# Changing a minibinder against SufBD

The target is the SufBD protein from Eubacteriales.

Target sequence: MDVMMERLYDKDTSIAYQYLQELERISEENDSLYPFLERFYEMISNEKYVIRVRGFRLFCKQAKWDAQNQLDERMTSAMVILNDEKPTAVRQALKALEDVAKHKPVLANVMREHVRAIDYMQYKDSMQGLIKKDIDRLLAML

Starting binder sequence: SEEAKIREIKRLLKILKKKLDKLIAVQAQVKKDGGTPSPGQQARIKLLQAEMEAVREMIKRAAQ

Computed backbone of the complex, before any changes:
């Protein structure tokens, strides 16, 4: 396993976040992290929401490099995060899906279906409008 | 070969990790010192960031 990816589990969220950003930068420039797609996918079901979010963000960043459509096969299961108990996870997942919308137009219908099904009224009032805005922004890309 | 490509990328990722750990350590010391980097700390941060960018470029080339 790559030692940089171990830092995504660091108890210090600031450290883990800096590693996440660095791995996202790499993924924006090339496909060197694509071999770890299954690992990112596995993180999405972690018991801790910050790990789920970090996994989902890196998973979506591979969309540009996913010539074999391995992401497509996993997308419905991965989108369970759109109904995460933590509204901040939902917001970050919606933002991450913008990369999938951009690079995987074949997934537009399934993404639209799941995004429209988000019950954002379940979250506290301060988060509802923010999630609605994120939904509208993503839907406009589909 | 694909195996050689993956080995080189893994080697470069280890180098990148070491530089990022050093950057995090400098940033932590800046916070402990009151939040404003000294001229020496600022120079070290800039050098580490430039070195990390160079390693990212090597990773990009190895991935091609």
């Amino acid at each position: 396993m790559d030692v940089m990816m171990e830092r995504l589990y660091d108890k210090d969220t600031s450290i883990a976040y800096q590693y996440l950003q660095e791995l996202e930068r790499i993924s924006e420039e090339n496909d060197s992290l694509y071999p770890f797609l299954e690992r990112f996918y596995e993180m999405i079901s972690n018991e801790k929401y910050v790990i789920r979010v970090r996994g989902f963000r890196l998973f979506c960043k591979q969309a540009k490099w996913d010539a074999q459509n391995q992401l497509d096969e996993r997308m419905t299961s991965a989108m369970v995060i759109l109904n995460d108990e933590k509204p901040t996870a939902v917001r970050q997942a919606l933002k991450a899906l913008e990369d999938v919308a951009k690079h995987k137009p074949v997934l537009a219908n399934v993404m639209r279906e799941h995004v429209r099904a988000i019950d954002y009224m379940q979250y506290k009032d301060s988060m509802q409008g923010l999630i609605k805005k994120d939904i509208d922004r993503l839907l406009a890309m589909l | 070969s694909e195996e050689a490509k993956i080995r080189e990328i893994k080697r470069l990722l280890k180098i990148l990790k070491k530089k990022l750990d050093k950057l995090i350590a400098v940033q932590a010391q800046v916070k402990k010192d009151g939040g404003t980097p000294s001229p020496g700390q600022q120079a070290r941060i800039k050098l580490l960031q430039a070195e990390m960018e160079a390693v990212r470029e090597m990773i990009k080339r190895a991935a091609q």

All structures and outcomes described here are model predictions, and none comes from an experiment.

## Helix 1 along the target surface

Trial 1. What happens on changing binder isoleucine 24 to phenylalanine and glutamine 27 to lysine?

Result: The modelled interface deteriorates sharply, and the binder has no reliable placement. In the parent, here the starting design, Ile24 rests against target Ile15, Gln18 and Tyr19, while Gln27 only grazes target Gln18. A rigid ring may crowd position 24, though the changes are not tested separately.

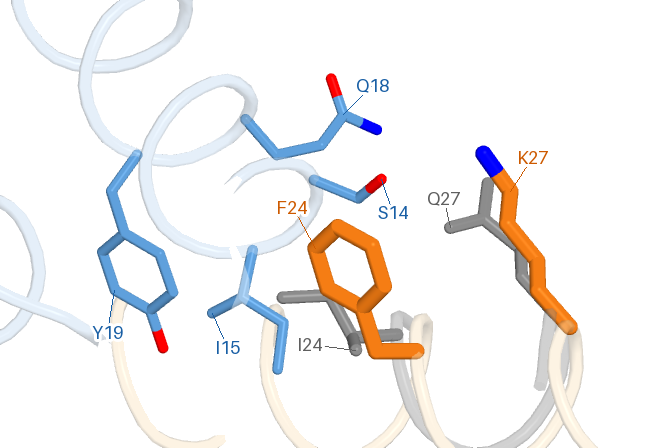
Isoleucine 24 to phenylalanine and glutamine 27 to lysine near target Ile15, Gln18 and Tyr19, with old side chains gray, new ones orange and target residues blue. These views use one predicted model apiece and draw its polar contacts as dashes; the discussion ignores those that don't recur across predictions.

Trial 2. How does the binder fare with isoleucine 9 to asparagine, lysine 17 to tyrosine, leucine 20 to glutamine and aspartate 21 to phenylalanine?

Result: The calculation strongly disfavors the set and finds no convincing complex. All four original residues touch the target. Asp21, for example, forms a salt bridge with target Arg7 and a hydrogen bond to Tyr19, which phenylalanine's side chain cannot make. No single change can be blamed.

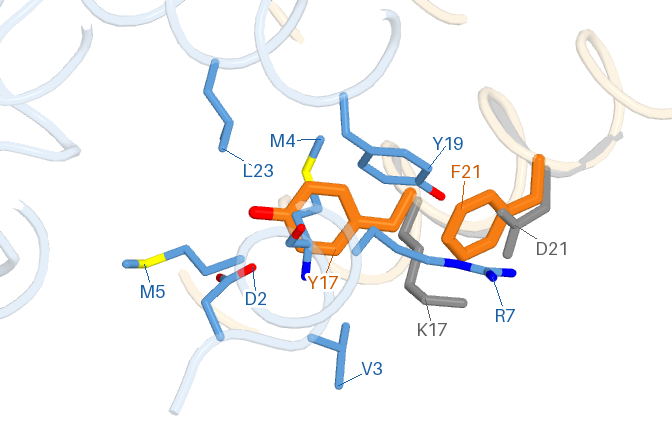
Lysine 17 to tyrosine and aspartate 21 to phenylalanine, overlaid on the parent's pose near target Met4, Arg7 and Tyr19.

Trial 3. What follows from binder leucine 13 to isoleucine with leucine 16 to tyrosine?

Result: This pair is heavily disfavored, leaving the binder's position uncertain. The parent's Leu13 meets target Asp2, Met4 and Leu33, and its Leu16 meets target Met4 and Glu22. Isoleucine branches nearer the backbone and tyrosine is bulkier, so either could spoil the fit.

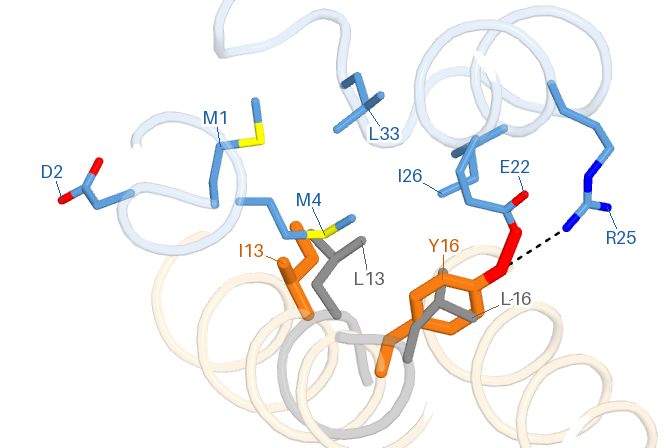
Leucine 13 to isoleucine and leucine 16 to tyrosine beside target Met4, Glu22 and Leu33.

Trial 4. What does binder leucine 20 to glutamine do alone?

Result: The modelled interface deteriorates severely, with no dependable pose. Leu20 lies against target Tyr19 and Glu22, where a polar amide would probably give up water without finding good partners. This change could by itself account for trial 2.

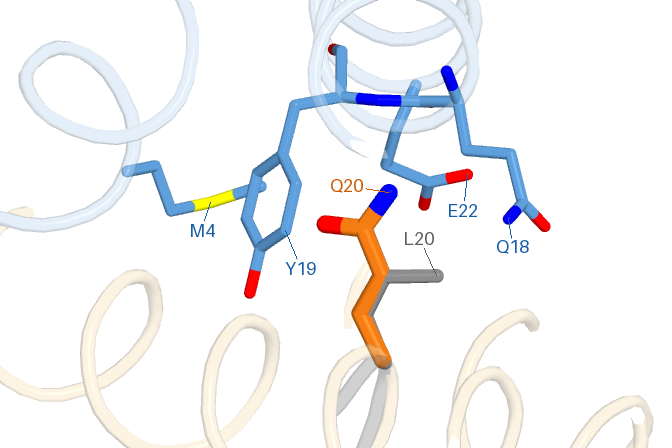
Leucine 20 to glutamine, overlaid on the parent's pose beside target Tyr19 and Glu22.

Trial 5. How does the calculation treat binder leucine 13 to threonine?

Result: It strongly disfavors the change and cannot place the binder with confidence. Threonine is shorter and more polar, so it probably covers target Met4 and Leu33 poorly. Like isoleucine in trial 3, it also branches close to the backbone, which suits a helix less well.

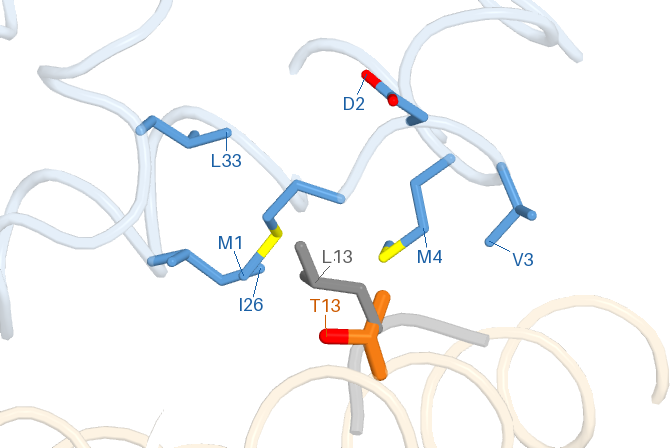
Leucine 13 to threonine near target Asp2, Met4 and Leu33.

## The patch around target Tyr19

Trial 6. What is the effect of binder leucine 20 to methionine?

Result: The modelled interface improves, and this design becomes the parent. Met20 keeps leucine's contacts with target Tyr19 and Glu22 and also reaches target Met4. Methionine and glutamine are both long and flexible, so their opposite outcomes suggest that nonpolar character matters here.

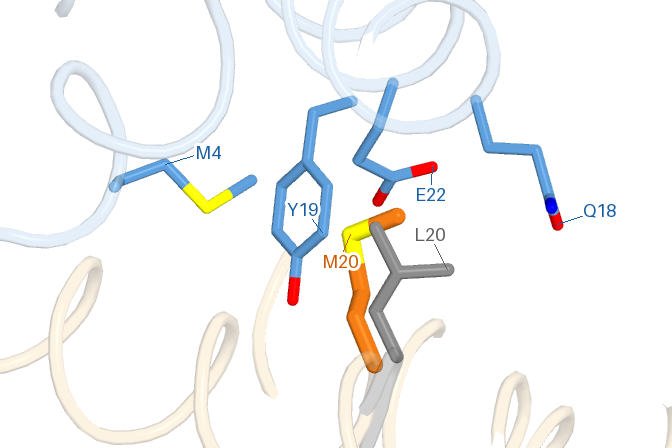
Leucine 20 to methionine among target Met4, Tyr19 and Glu22.

Trial 7. What comes of binder lysine 17 to histidine?

Result: The change is strongly disfavored. Lys17 lies along target Val3, Met4, Arg7 and Tyr19, with a backbone hydrogen bond to Tyr19, although its positive charge is close to Arg7's. His17 hydrogen-bonds to Arg7 and still touches Tyr19, but loses Val3, Met4 and the backbone bond. Covering the nonpolar surface seems to matter more than the new bond.

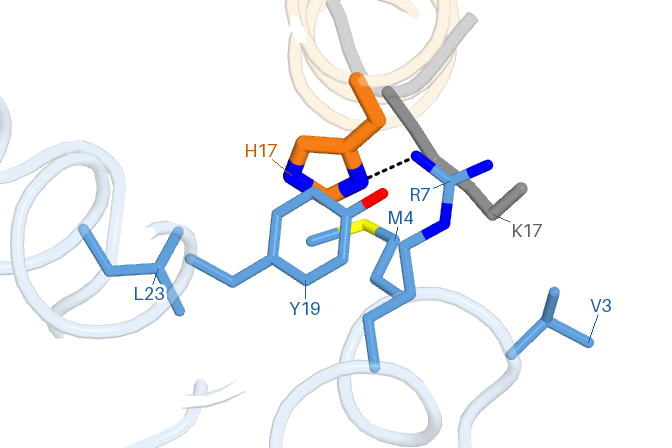
Lysine 17 to histidine near target Val3, Met4, Arg7 and Tyr19.

Trial 8. What about binder lysine 17 to phenylalanine, glutamine 27 to lysine, glutamine 42 to glutamate and lysine 46 to alanine?

Result: The calculation favors the combination, and all four changes enter the parent. Phe17 retains lysine's contacts, adds target Leu23 and removes the like charge beside target Arg7. Binder Met20 exchanges target Met4 for Gln18. The other three new residues make no lasting target contact, so Phe17 is the likeliest contributor, though it is not isolated. Lys27 is tolerated here, which casts suspicion on Phe24 in trial 1.

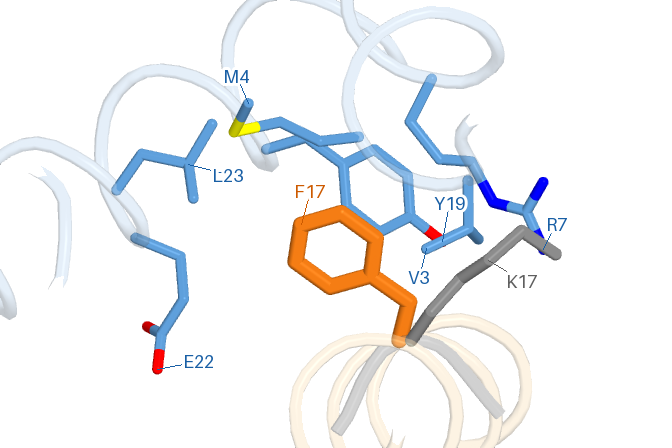
Lysine 17 to phenylalanine among target Val3, Met4, Arg7, Tyr19 and Leu23.

## Both helices and the margins of the site

Trial 9. Where do binder lysine 19 to isoleucine and glutamate 51 to glutamine lead?

Result: The modelled interface improves, and both changes are carried into the parent. Each removes a charge, but neither position touches the target steadily before or after, so the contacts do not explain the gain.

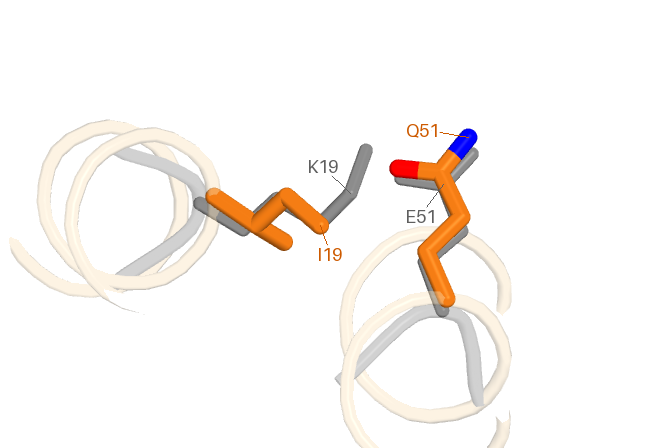
Lysine 19 to isoleucine and glutamate 51 to glutamine, with no target residue close enough to draw.

Trial 10. What happens with binder arginine 44 to glutamine and glutamate 57 to lysine?

Result: The modelled interface is essentially unchanged, and the parent stays. Neither of these helix 2 positions engages the target in either design, which may be why even a charge reversal is tolerated.

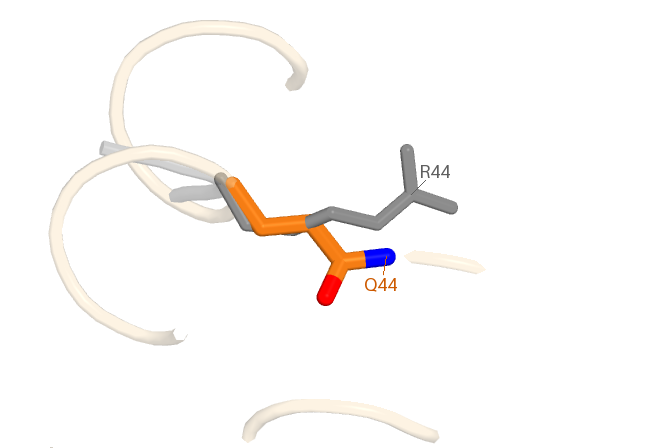
Arginine 44 to glutamine, with no target residue near enough to show.

Trial 11. And if binder arginine 44 to glutamine is paired with methionine 58 to glutamine?

Result: The calculation has no clear preference, so the pair is not kept. Both positions remain without steady target contacts. A backbone hydrogen bond from binder Phe17 to target Tyr19 reappears, with no evident benefit.

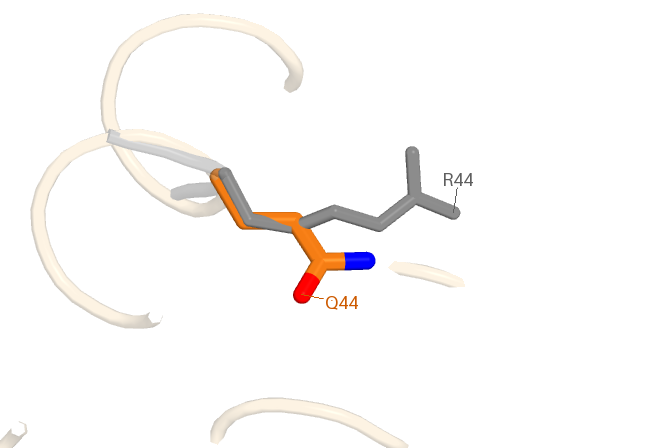
Arginine 44 to glutamine, with no target residue within drawing range.

Trial 12. How does binder isoleucine 6 to lysine fare?

Result: The modelled interface deteriorates. Both side chains touch target Pro35 and Phe36, but these nonpolar rings probably suit isoleucine better than a flexible, charged residue. Binder Arg56 also loses its contact with target Ile26.

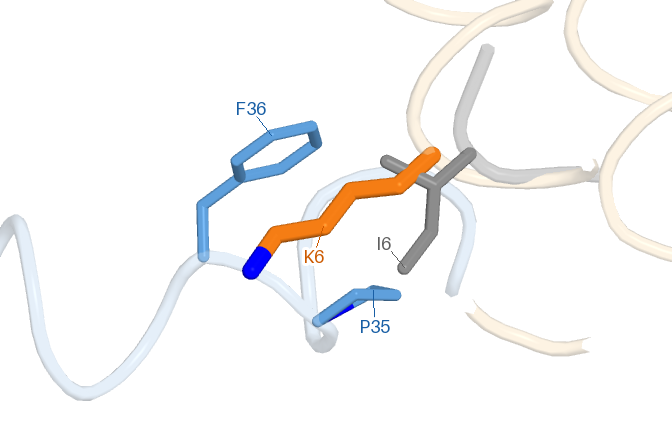
Isoleucine 6 to lysine beside target Pro35 and Phe36.

Trial 13. What do binder phenylalanine 17 to tyrosine and lysine 60 to arginine bring?

Result: They are neither favored nor disfavored, and the parent is retained. Tyr17 keeps target Met4, Arg7, Tyr19 and Leu23 and hydrogen-bonds to the Met4 backbone, but loses Val3. Arg60 touches target Asn30 as lysine does. Binder Leu13 gains target Met4, while binder Met20 loses target Gln18. Either six-membered ring appears to fit position 17.

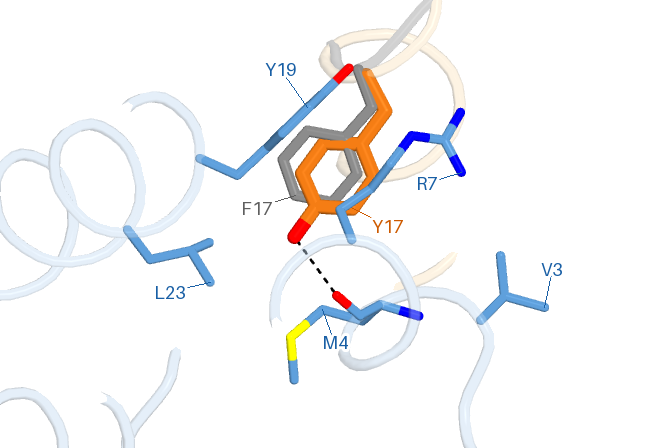
Phenylalanine 17 to tyrosine among target Val3, Met4, Arg7, Tyr19 and Leu23.

Trial 14. What is the outcome of binder alanine 54 to glycine?

Result: The modelled interface holds level, and the change is not adopted. Neither residue contacts the target steadily. Glycine generally weakens helices, but no such cost shows here.

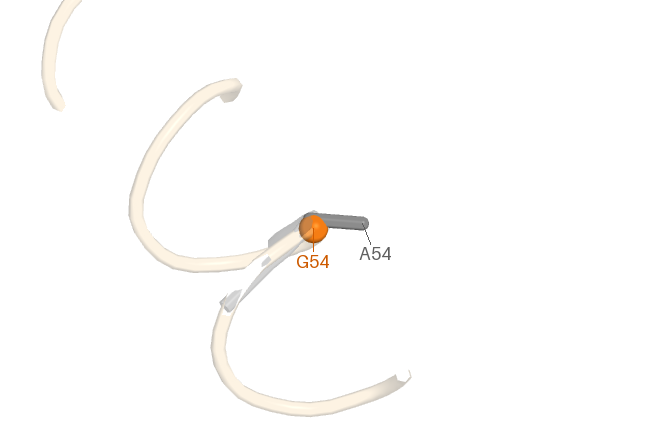
Alanine 54 to glycine, with no target residue close enough to appear.

Trial 15. How do binder lysine 18 to glycine, methionine 20 to leucine, leucine 47 to lysine and glutamate 57 to glutamine act together?

Result: The design comes out about even with the parent, which stays. Leu20 touches only target Tyr19, where Met20 also reaches Gln18 and Glu22. Positions 18 and 47 make no steady contact, and Gln57 just brushes target Glu29. Methionine's earlier advantage may depend on its surroundings, or the other changes may offset its loss.

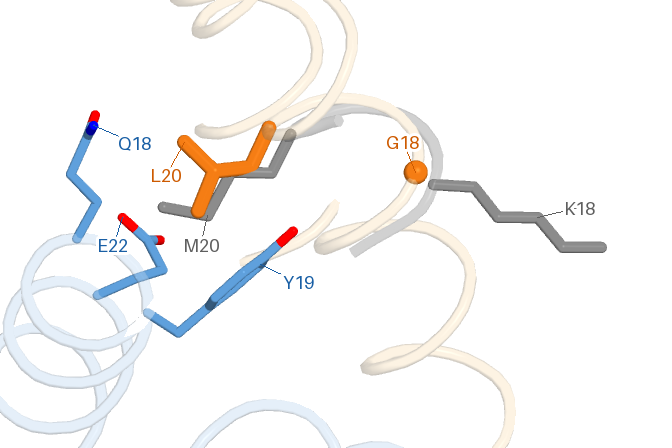
Methionine 20 to leucine and lysine 18 to glycine, with target Gln18, Tyr19 and Glu22.

## The target helix from Gln18 to Ile26

Trial 16. What follows from binder isoleucine 9 to methionine, leucine 13 to tyrosine, phenylalanine 17 to isoleucine and isoleucine 24 to valine?

Result: The modelled interface deteriorates drastically, and no trustworthy pose emerges. In the parent, Ile9 touches target Ser32, and Leu13 lightly meets target Met4, Leu23, Ile26 and Leu33. Tyrosine may crowd that spot, while smaller residues at 17 and 24 may leave target Tyr19 poorly covered. These effects cannot be separated.

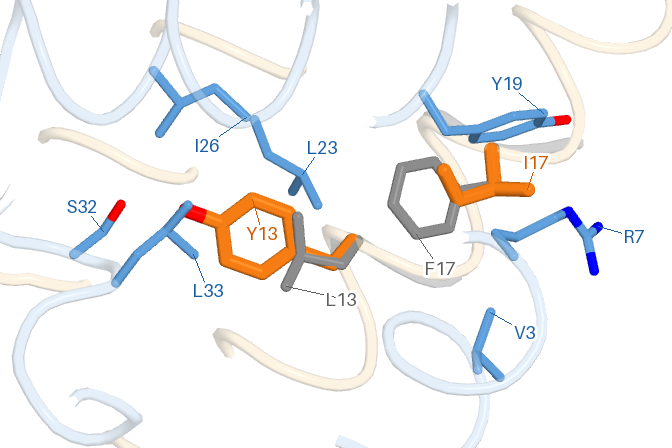
Phenylalanine 17 to isoleucine and leucine 13 to tyrosine, overlaid on the parent's pose near target Tyr19, Leu23, Ile26 and Leu33.

Trial 17. What about binder glutamate 2 to tyrosine, isoleucine 6 to threonine, methionine 20 to glutamine and isoleucine 59 to valine?

Result: The calculation heavily disfavors them and leaves the complex unresolved. Glu2 only skims target Pro35, but the other changes reduce the nonpolar surface offered to target Phe36, Tyr19 and Ile26. Gln20 is a plausible culprit given trial 4, though the others may contribute.

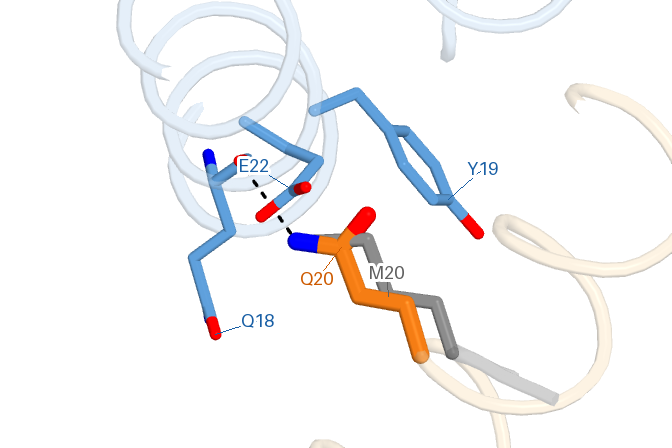
Methionine 20 to glutamine beside target Gln18, Tyr19 and Glu22.

Trial 18. What does binder isoleucine 59 to arginine do?

Result: It is strongly disfavored, with no credible placement of the binder. Ile59 on helix 2 sits against target Ile26. Arginine probably disrupts this hydrophobic pairing by bringing a long, charged side chain to it.

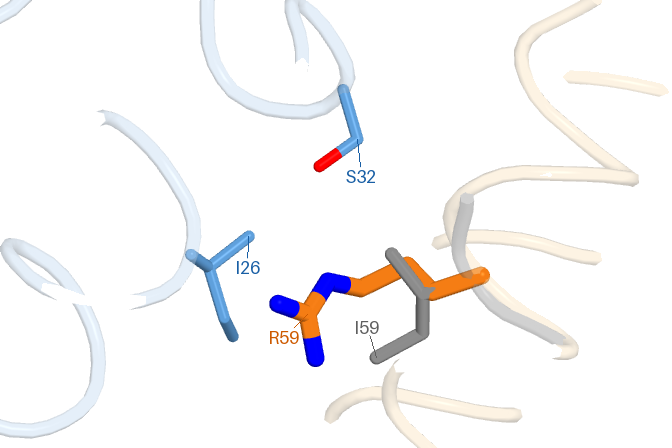
Isoleucine 59 to arginine, overlaid on the parent's pose near target Ile26 and Ser32.

## What this target wants

The best design is the one from trial 9, carrying Phe17, Ile19, Met20, Lys27, Glu42, Ala46 and Gln51. Its interface is confidently predicted and is far more favored than the starting one.

Final binder sequence: SEEAKIREIKRLLKILFKIMDKLIAVKAQVKKDGGTPSPGQEARIALLQAQMEAVREMIKRAAQ

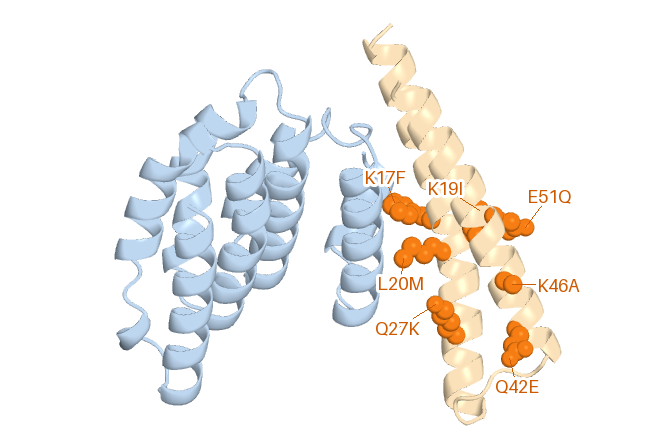
The whole final complex, with the target pale blue, the binder pale orange and side chains that differ from the start as orange spheres.

The predictions favor a nonpolar center on binder helix 1. Position 17 suits phenylalanine or tyrosine against target Met4, Arg7, Tyr19 and Leu23, and position 20 suits methionine or leucine against target Tyr19. Every variant replacing binder Leu13 or Ile24 fares far worse, although Ile24 is never changed alone.

Toward the edges, the calculation prefers isoleucine at binder position 6, against target Pro35 and Phe36, and at 59, against target Ile26. The final model also retains salt bridges from binder Asp21 to target Arg7 and from binder Arg56 to target Glu22, though neither is tested in isolation. Binder positions away from the target, such as 44, 54 and 58, appear tolerant.

The clearest things to avoid, according to the predictions, are lysine at binder position 6, threonine at 13, histidine at 17, glutamine at 20 and arginine at 59. Each puts a polar or charged group where this target seems to prefer close nonpolar packing.